User: The target is the DUF4258 domain-containing protein from Hyphomicrobiales. None of these antibodies has been made or tested; structures and binding effects alike are computed.
Target sequence: MLKPVVYTDHANTVLLDRGLNPASVERVLREPQWIEPDRIDPAVVRYFGAVPERDGRYLRVAAVETPVNFRIASVFLDRRARPK
Starting Fv, VH and VL, each numbered in order from its first residue: VH: QVQLLQSGAELVRPGSSVKISCKASGYTSYVQFFHWVKQRPGQGLEWIGQIFLNSGKAHYNGNFRDKATLTADKSSSTAYMHLSSLTSEDSAVYFCARLDPPLGAFLYWGQGTLVTVSA VL: DIQMTQSPASLSVSVGETVTITCRASENIEDLLIWYQQKQGKSPQLLVYAASKLADGVPSRFSGSGSGTQYSLKINSLQSEDFGSYYCQHNHGGQHTFGAGTKLEIK

The two are predicted to dock like this:
Amino acid sequence: MLKPVVYTDHANTVLLDRGLNPASVERVLREPQWIEPDRIDPAVVRYFGAVPERDGRYLRVAAVETPVNFRIASVFLDRRARPK
Amino acid sequence: QVQLLQSGAELVRPGSSVKISCKASGYTSYVQFFHWVKQRPGQGLEWIGQIFLNSGKAHYNGNFRDKATLTADKSSSTAYMHLSSLTSEDSAVYFCARLDPPLGAFLYWGQGTLVTVSA
Amino acid sequence: DIQMTQSPASLSVSVGETVTITCRASENIEDLLIWYQQKQGKSPQLLVYAASKLADGVPSRFSGSGSGTQYSLKINSLQSEDFGSYYCQHNHGGQHTFGAGTKLEIK
């Protein structure tokens, strides 16, 4: 059973501005390549995965996992966020 | 409470292989990575690799690419590590560990599995 | 890959003394620096995460500091139970590299 993904108004605005498909965001959340804690909010985790439609850039999805959903805090295409 | 229970000690001959397991319980996160760490007697910790439980996709330390193969069984929340072509350098304690996502650190460790490679 | 240089390799100190162990990364690891303690024959235990935050149950005599490429673990007023090995680690960029370790021997 897949947890639903809930977007804030801010996150939706970023998706539109960057031309990002919600399906790509959800793929990264459900099958991340790696994760890191958020530096500011201890409840937030950063999920990373490649986005093939963007020349293999990494998508950074900041989200809170609750018992019932993922709440998206921010989304960012990070040209420097790759496995080293 | 989170627990990682590893399979028991192994005594094996050079040239053989071994498969050890790590069973997780008590996790509440949907996103689950198992990590493996090697420690030779009197030596430091060395990261071997990680496996994502849901997809079975693994990523390895290059030093272990030809030595270790990681697999996972999602239904039992169990990770496995297969070590091949064993030599005396493979004699070590092998730990499994789970990263706590908000901490970004290996908070949960198994008890370790001793592998002894002896003629 | 990001290299981790931990020093010193070993220390012999008395109970009550203050100890500093250092860890240097070959590039910025964005405070994704972790410290572990390992007692002989046991699994590692988390001490510090995010460079400076103490894990639950860790005594306040332990503190972590640093940023960028330079990090330290400080142990004030050493206790006999602090004997063991200490490891730094980074988890930046999907890498999971440990420092070589510091063996702390108490006289």
């Amino acid at each position: 059973m897949l947890k639903p993904v809930v977007y804030t108004d801010h996150a939706n605005t970023v998706l539109l501005d960057r031309g990002l498909n919600p399906a790509s965001v959800e793929r990264v959340l459900r099958e991340p390549q790696w994760i890191e804690p958020d530096r500011i909010d201890p409840a937030v985790v950063r999920y990373f995965g490649a986005v093939p439609e963007r020349d293999g850039r990494y998508l950074r999805v900041a989200a809170v996992e609750t018992p019932v959903n993922f709440r998206i805090a921010s989304v960012f295409l990070d040209r420097r966020a790759r496995p080293k | 409470q989170v627990q990682l229970l590893q399979s028991g000690a192994e005594l094996v001959r050079p040239g053989s292989s071994v498969k050890i397991s790590c069973k997780a319980s008590g996790y509440t996160s949907y996103v689950q990575f198992f990590h493996w760490v090697k420690q030779r007697p009197g030596q430091g910790l060395e990261w071997i690799g990680q496996i994502f439980l849901n997809s079975g996709k693994a990523h390895y330390n290059g030093n272990f690419r030809d030595k270790a193969t990681l697999t996972a069984d999602k239904s039992s929340s169990t990770a496995y590590m297969h070590l091949s072509s064993l030599t005396s350098e493979d004699s070590a304690v092998y730990f499994c560990a789970r990263l706590d996502p908000p901490l970004g650190a290996f908070l949960y460790w198994g008890q370790g599995t001793l592998v002894t490679v002896s003629a | 890959d990001i290299q981790m240089t931990q020093s010193p390799a070993s220390l012999s100190v008395s109970v009550g003394e203050t100890v500093t162990i250092t860890c240097r990364a070959s590039e910025n690891i964005e405070d994704l620096l972790i410290w572990y303690q390992q007692k002989q024959g046991k699994s590692p235990q988390l001490l510090v995460y995010a460079a400076s935050k103490l894990a639950d149950g860790v005594p306040s005599r332990f503190s972590g500091s640093g940023s960028g490429t330079q990090y330290s673990l400080k142990i004030n007023s050493l206790q006999s139970e602090d004997f063991g090995s200490y490891y730094c680690q980074h988890n930046h960029g999907g890498q999971h590299t440990f420092g070589a370790g510091t063996k702390l021997e108490i006289k």
Trial 1 combines three mutations: T to D at position 28 of VH, G to W at position 93 of VL and G to I at position 94 of VL. Are they likely to be harmful to binding?

Advisor: Yes, likely very harmful, by prediction. In the starting design, VH T28 (CDR-H1) lightly touches target K3 and E65. In CDR-L3, VL G93 makes a backbone hydrogen bond to E36, and G94 sits lightly by W34 and E36. The model finds no reliable placement for the mutant. D28 would put a negative charge near E65, and W93 and I94 add bulk, so any of them could be at fault. The starting design remains the working design.

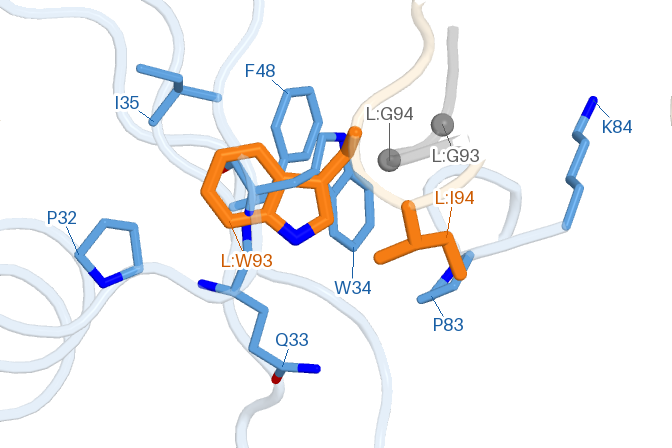
VL G93W and G94I, with the variant laid onto the earlier pose: old side chains gray, new ones orange, and target residues, including W34 and I35, blue. Dashes in these pictures mark polar contacts in a single prediction; the text follows the consensus of the predictions, so the two can differ.

User: Trial 2 has V to T at position 31 of VH, S to K at position 55 of VH and L to N at position 32 of VL. Do these strengthen the binding of the antibody to the target?

Advisor: No, predicted binding gets much weaker. VH V31 (CDR-H1) packs against target P32 and Y47, VL L32 (CDR-L1) covers E36 and P37, and VH S55 (CDR-H2) only grazes E31. Again the mutant has no trustworthy pose. T31 and N32 are more polar than the residues they replace, which may cost nonpolar contact, but the trial cannot separate the three. The working design stays as it was.

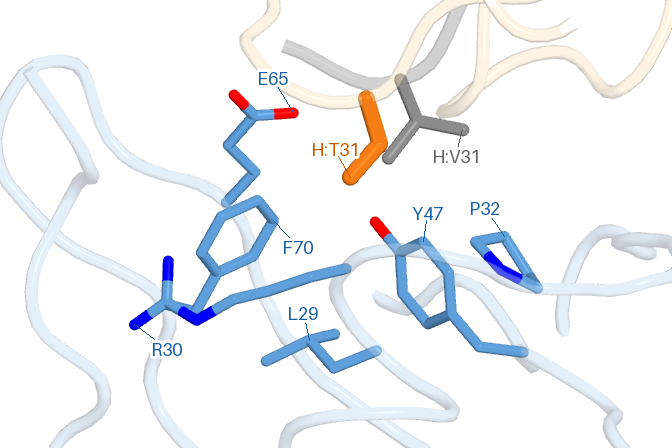
VH V31T, shown with target residues including P32 and Y47.

User: Trial 3 is a single mutation, P to I at position 101 of VH. Could you say whether it is a favourable change for binding the target?

Advisor: Unfavourable, and strongly so in the predictions. P101, in CDR-H3, packs on target I35 and V45. With I101 the model no longer settles on a dependable pose. Both side chains are nonpolar, so polarity does not account for the loss, and the contacts offer no other reason. P101 stays.

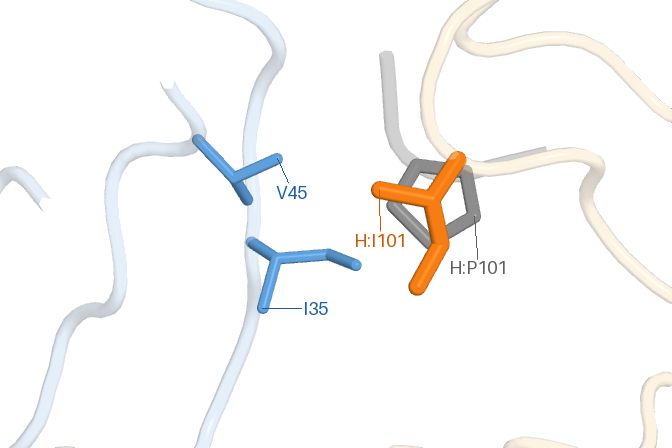
VH P101I beside target I35 and V45.

User: Trial 4 is D to E at position 31 of VL. Does it weaken the interaction between the antibody and the target?

Advisor: No, the interaction is expected to be essentially unaffected. D31, in CDR-L1, forms a salt bridge with target R39, and E31 forms it too. VL G93 also gains a backbone-to-backbone hydrogen bond with K84. The likely reason for the tie is that both side chains carry the same negative charge. The working design keeps D31.

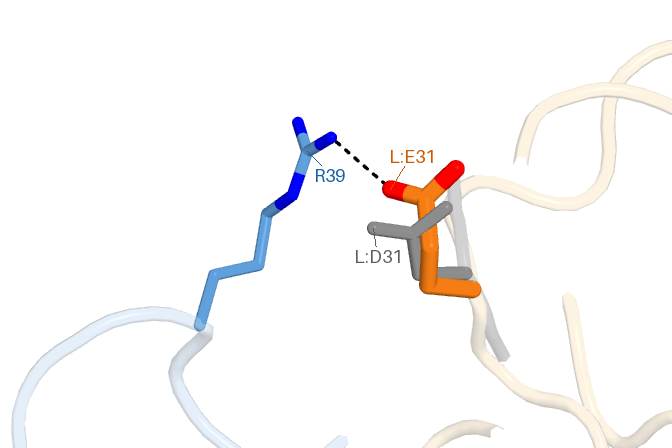
VL D31E facing target R39.

User: Trial 5 joins S to G at position 29 of VH, L to W at position 99 of VH and L to I at position 32 of VL. Are these likely to be harmful?

Advisor: Yes, likely very harmful, as modelled. VH S29 (CDR-H1) hydrogen-bonds to target E65, VH L99 (CDR-H3) packs on I35, and VL L32 rests on E36 and P37. No reliable pose survives the three mutations. G29 has no side chain to keep the E65 bond, and W99 is much larger than leucine; either may contribute, but the trial isolates neither. The working design is unchanged.

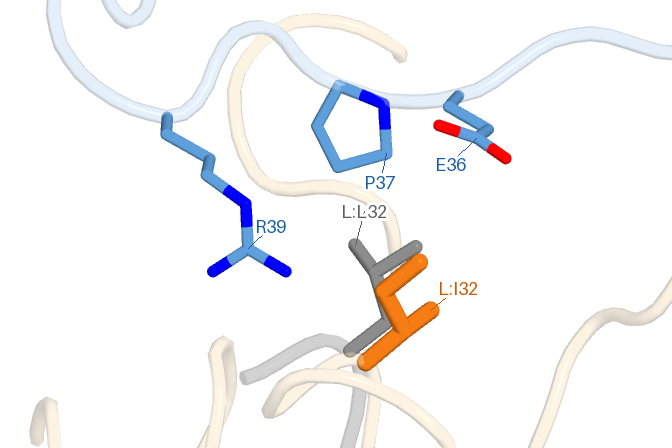
VL L32I near target E36, P37 and R39.

User: Trial 6 is G to V at position 93 of VL. Does it strengthen binding?

Advisor: Yes, predicted binding becomes stronger. The backbone hydrogen bond from position 93 to target E36 is there before and after. Nearby in CDR-L1, VL E30 gains a backbone hydrogen bond to R39, and D31 now packs on R39 as well. Valine's added bulk may favor these neighboring contacts, though its own side chain shows no new one. V93 enters the working design.

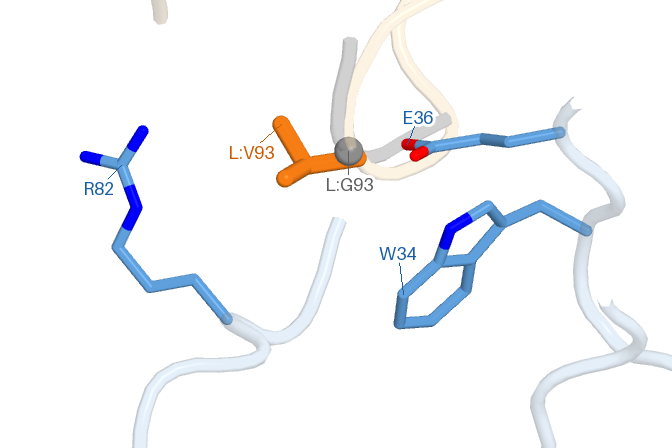
VL G93V, with target W34, E36 and R82.

User: Trial 7 puts P to I at position 101 of VH into this new working design. Is that a favourable change for binding?

Advisor: No, unfavourable again, with a large predicted loss. This time there is a pose to read: I101 packs on target I35 and V45, just as P101 does. On the light chain, D31 loses both its salt bridge and its packing with R39, while E30 trades its backbone bond to R39 for a salt bridge. That reshuffling accompanies the loss but hardly explains its size. P101 is retained.

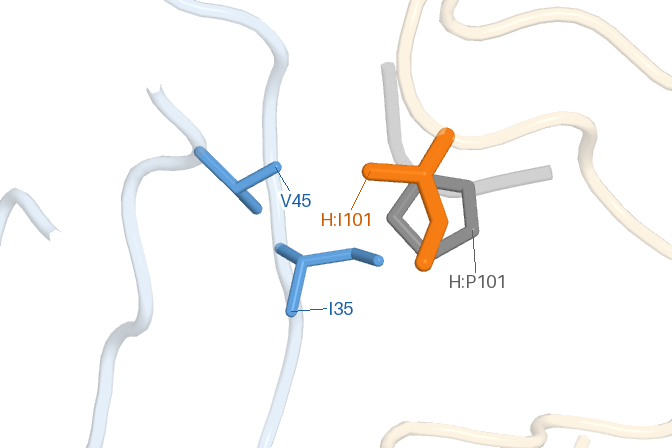
VH P101I in the V93 background, beside target I35 and V45.

User: Trial 8 is H to Y at position 92 of VL. Does it weaken the interaction?

Advisor: No, the computed interaction is about the same. H92, in CDR-L3, hydrogen-bonds to target E36. Y92 gives that up and instead hydrogen-bonds to R80 and packs on it. V93 also comes to rest on R80, while D31 loses its packing on R39. One polar, aromatic side chain replaces another, and the gains probably offset the losses. H92 stays in the working design.

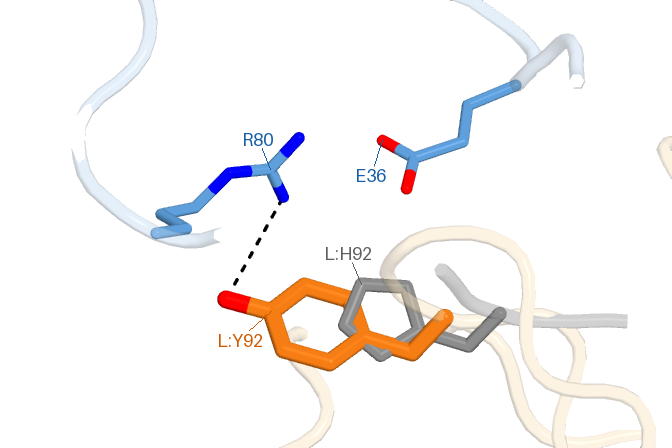
VL H92Y, with target E36 and R80.

User: Trial 9 tests L to I at position 32 of VL, this time alone. Is it likely to be harmful?

Advisor: No, likely neutral, by prediction. I32 packs on target E36 and P37 as L32 does, presumably because the two are equally nonpolar and alike in size. Elsewhere, VH P102 gains packing on V45 and VL E30 a salt bridge with R39, while D31 loses its packing on R39. The working design keeps L32.

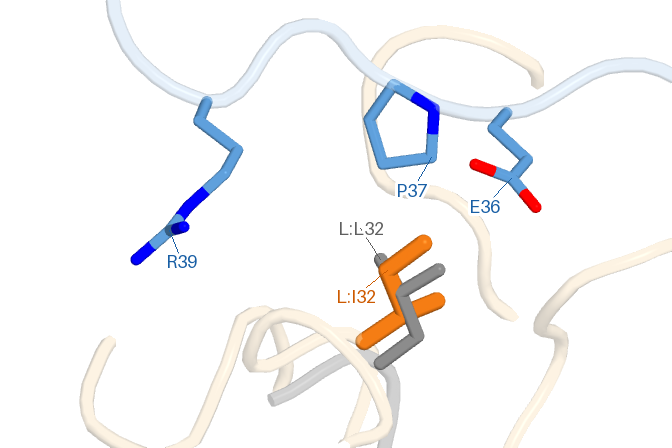
VL L32I alone, near target E36, P37 and R39.

User: Trial 10 is G to L at position 104 of VH. Does it strengthen binding?

Advisor: No, binding is predicted to be much weaker. G104, in CDR-H3, only skims target P37, yet the leucine mutant has no dependable pose. Glycine is the smallest residue, so there may be no room here for a larger side chain. G104 remains.

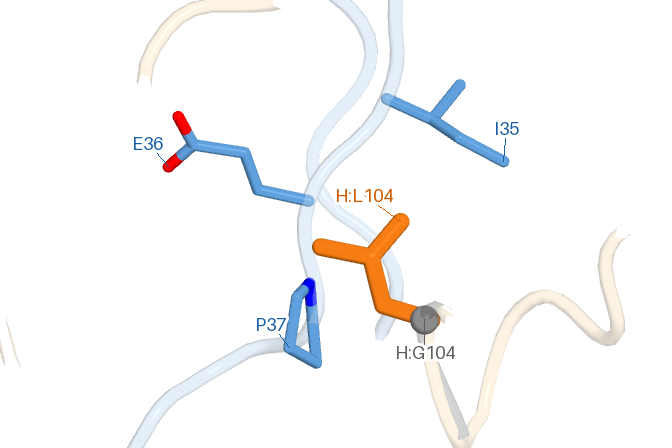
VH G104L, with target I35, E36 and P37.

User: Trial 11 is S to Q at position 29 of VH. Is it a favourable change?

Advisor: Neutral in the predictions, neither favourable nor harmful. S29 hydrogen-bonds to target E65. The side chain of Q29 bonds to the backbone of E65 instead, its own backbone bonds to K3, and it packs on P67. Next door, Y30 loses its backbone bond to E65 and its packing on F70 but packs on E65; V31 gains a backbone bond to E65 and leaves I35. The longer polar side chain seems to swap contacts rather than add a net benefit. The working design keeps S29.

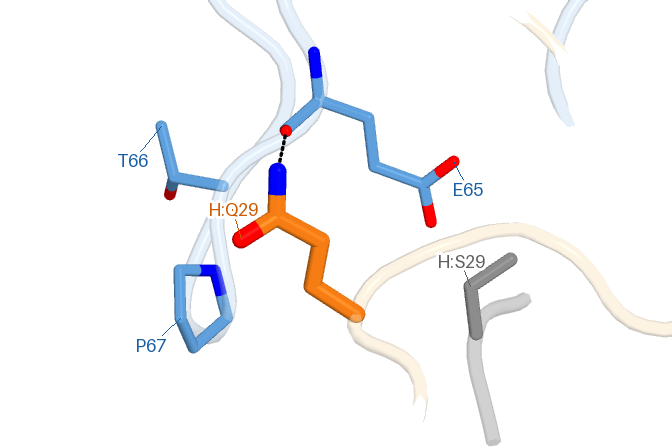
VH S29Q, with target E65, T66 and P67.

User: Trial 12 is P to L at position 102 of VH. Does it weaken the interaction?

Advisor: No, the interaction is predicted to tighten. P102, in CDR-H3, only brushes target P37, P42 and V45, whereas L102 packs on A43 and V45. VL E30 also gains a salt bridge with R39. Against that, VH S55 stops packing on E31, VL D31 on R39 and VL L32 on E36. Leucine's larger nonpolar side chain probably suits this nonpolar patch better. L102 joins V93 in the working design.

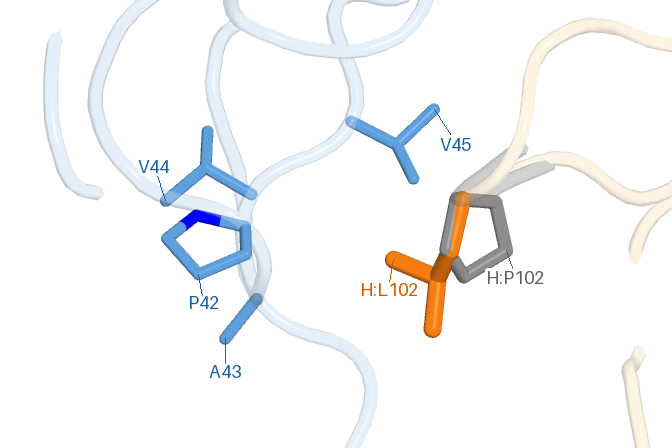
VH P102L, with target P42, A43, V44 and V45.

User: Trial 13 returns to P to I at position 101 of VH, now beside L102. Is it likely to be harmful?

Advisor: Yes, likely very harmful, according to the model. I101 keeps the packing on target I35 and V45. VH S55 regains E31 and VL L32 regains E36, but VH V31 lets go of I35 and L102 of V45. Losing those two nonpolar contacts may matter, though it seems little for so large a drop. P101 stays.

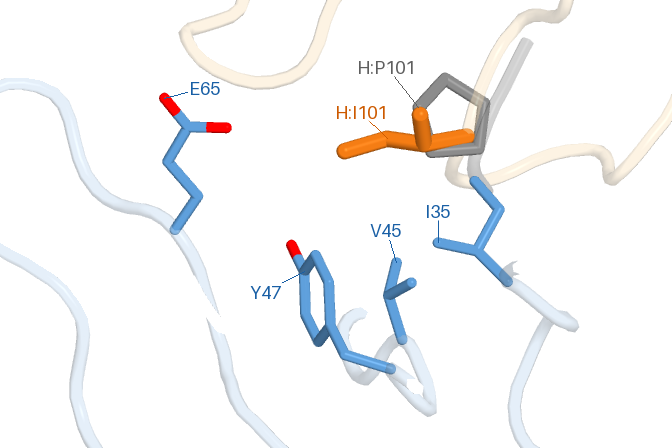
VH P101I beside L102, with target I35, V45, Y47 and E65.

User: Trial 14 combines F to S at position 33 of VH, P to I at position 101 of VH and H to Y at position 92 of VL. Do they strengthen binding?

Advisor: No, predicted binding is much weaker. F33, in CDR-H1, packs on target P32 and I35; S33 holds no lasting contact. I101 still covers I35 and V45, while Y92 loses the hydrogen bond to E36 and barely reaches it. VH S29 also loses its bond to E65, V31 its packing on I35, and F52 its packing on R30. S55 on E31, H59 on Q33 and VL L32 on E36 are gains. The small, polar S33 gives up aromatic contact, but the trial cannot assign the blame. None of the three is kept.

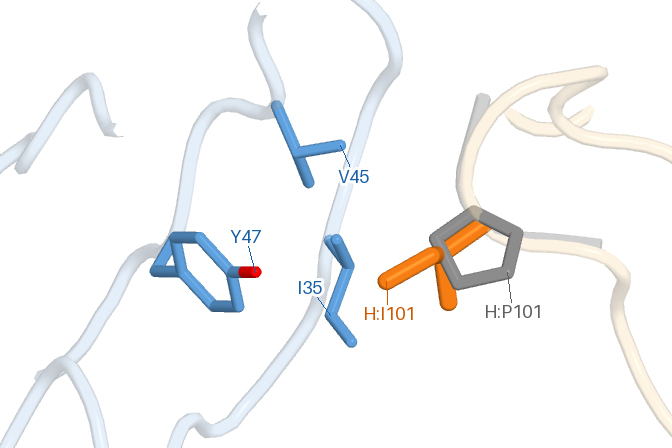
VH P101I from the triple mutant, with target I35, V45 and Y47.

User: Trial 15 is V to R at position 93 of VL. Is it a favourable change?

Advisor: It is neutral by prediction. R93 keeps the backbone hydrogen bond to target E36, and its side chain adds a hydrogen bond to the backbone of R80 and packing on R80 and P83. Placing a positive charge near R80 may cancel what those contacts bring. V93 stays.

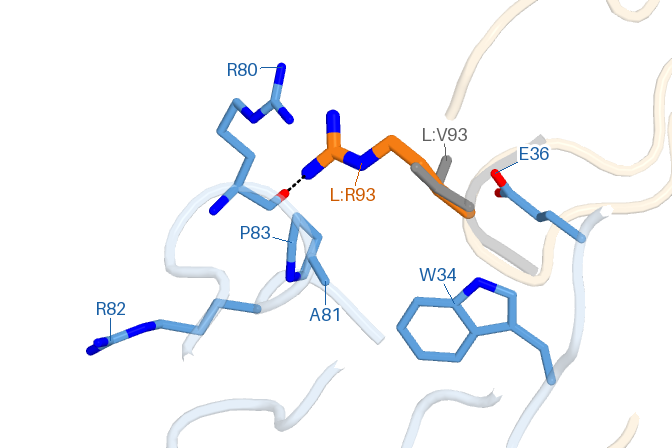
VL V93R, with target residues including E36, R80 and P83.

User: Trial 16 combines F to S at position 33, P to I at position 101 and L to R at position 103, all in VH. Does this weaken the interaction?

Advisor: No, the interaction is predicted to tighten. S33 again has no lasting contact, but I101 packs on target Y47 as well as I35 and V45. Y30 packs on K3 and L29, and its side chain hydrogen-bonds to the backbone of K3. Lost are S29's bond to E65, Y30's backbone bond to E65 and V31's packing on I35. R103, like L103, barely touches P37, so its part is unclear. The wider nonpolar contact of I101 may help, but no variant isolates any of the three. All three enter the working design.

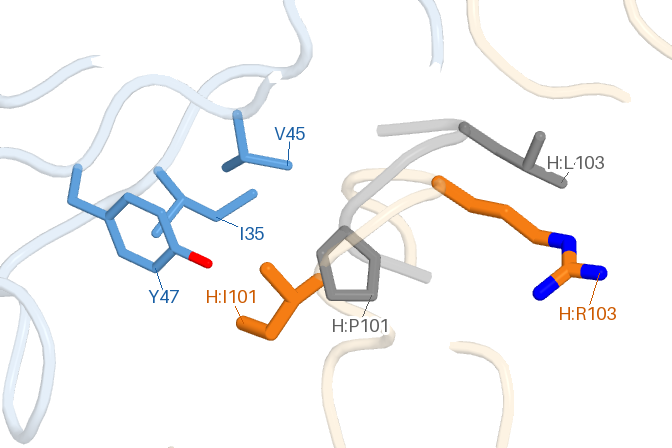
VH P101I and L103R, with target I35, V45 and Y47.

User: Which design is best overall, and what does this target want from a binder?

Advisor: The best is the working design after trial 16, with S33, I101, L102 and R103 in VH and V93 in VL. It is predicted to bind far better than the starting design.
Final Fv, VH and VL: VH: QVQLLQSGAELVRPGSSVKISCKASGYTSYVQSFHWVKQRPGQGLEWIGQIFLNSGKAHYNGNFRDKATLTADKSSSTAYMHLSSLTSEDSAVYFCARLDILRGAFLYWGQGTLVTVSA VL: DIQMTQSPASLSVSVGETVTITCRASENIEDLLIWYQQKQGKSPQLLVYAASKLADGVPSRFSGSGSGTQYSLKINSLQSEDFGSYYCQHNHVGQHTFGAGTKLEIK

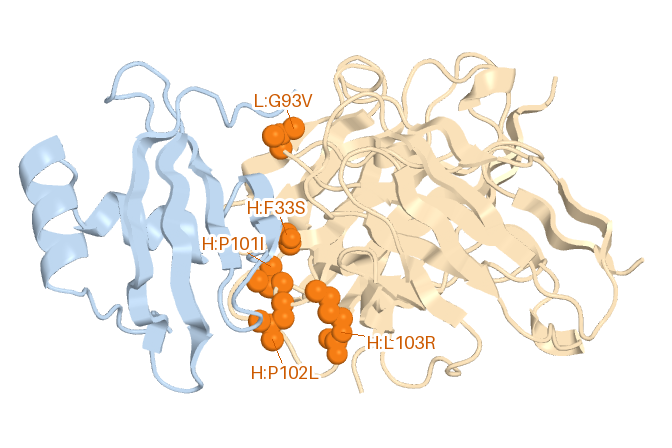
The whole final complex, target pale blue and antibody pale orange, with the side chains that differ from the start as orange spheres.

The predictions favor a nonpolar center flanked by polar and charged contacts. In VH, L99 and I101 cover target I35, with I101 reaching V45 and Y47; V31 and F52 pack on P32. Y30 suits an aromatic side chain that can also hydrogen-bond: it lies over L2, L29 and F70 and bonds to the backbone of K3. S55 hydrogen-bonds to E31.

In VL, position 31 wants a negative charge for R39, and D or E serves. Position 32 wants a nonpolar side chain, L or I, against E36. Position 92 accepts H or Y, at least when changed alone. Position 93 does better with V than G, tolerates R, and bonds to E36 through its backbone.

As for what to avoid, leucine at VH 104 is predicted to be very costly. I at VH 101 fails in every trial but the one that pairs it with S33 and R103, so it is best treated as dependent on its partners. L at VH 102 helped when introduced, though it is not among the main contacts of the final model. Polar residues at VH 31 and VL 32, D at VH 28 and W at VH 99 appeared only in failed combinations, which makes them suspects rather than proven faults.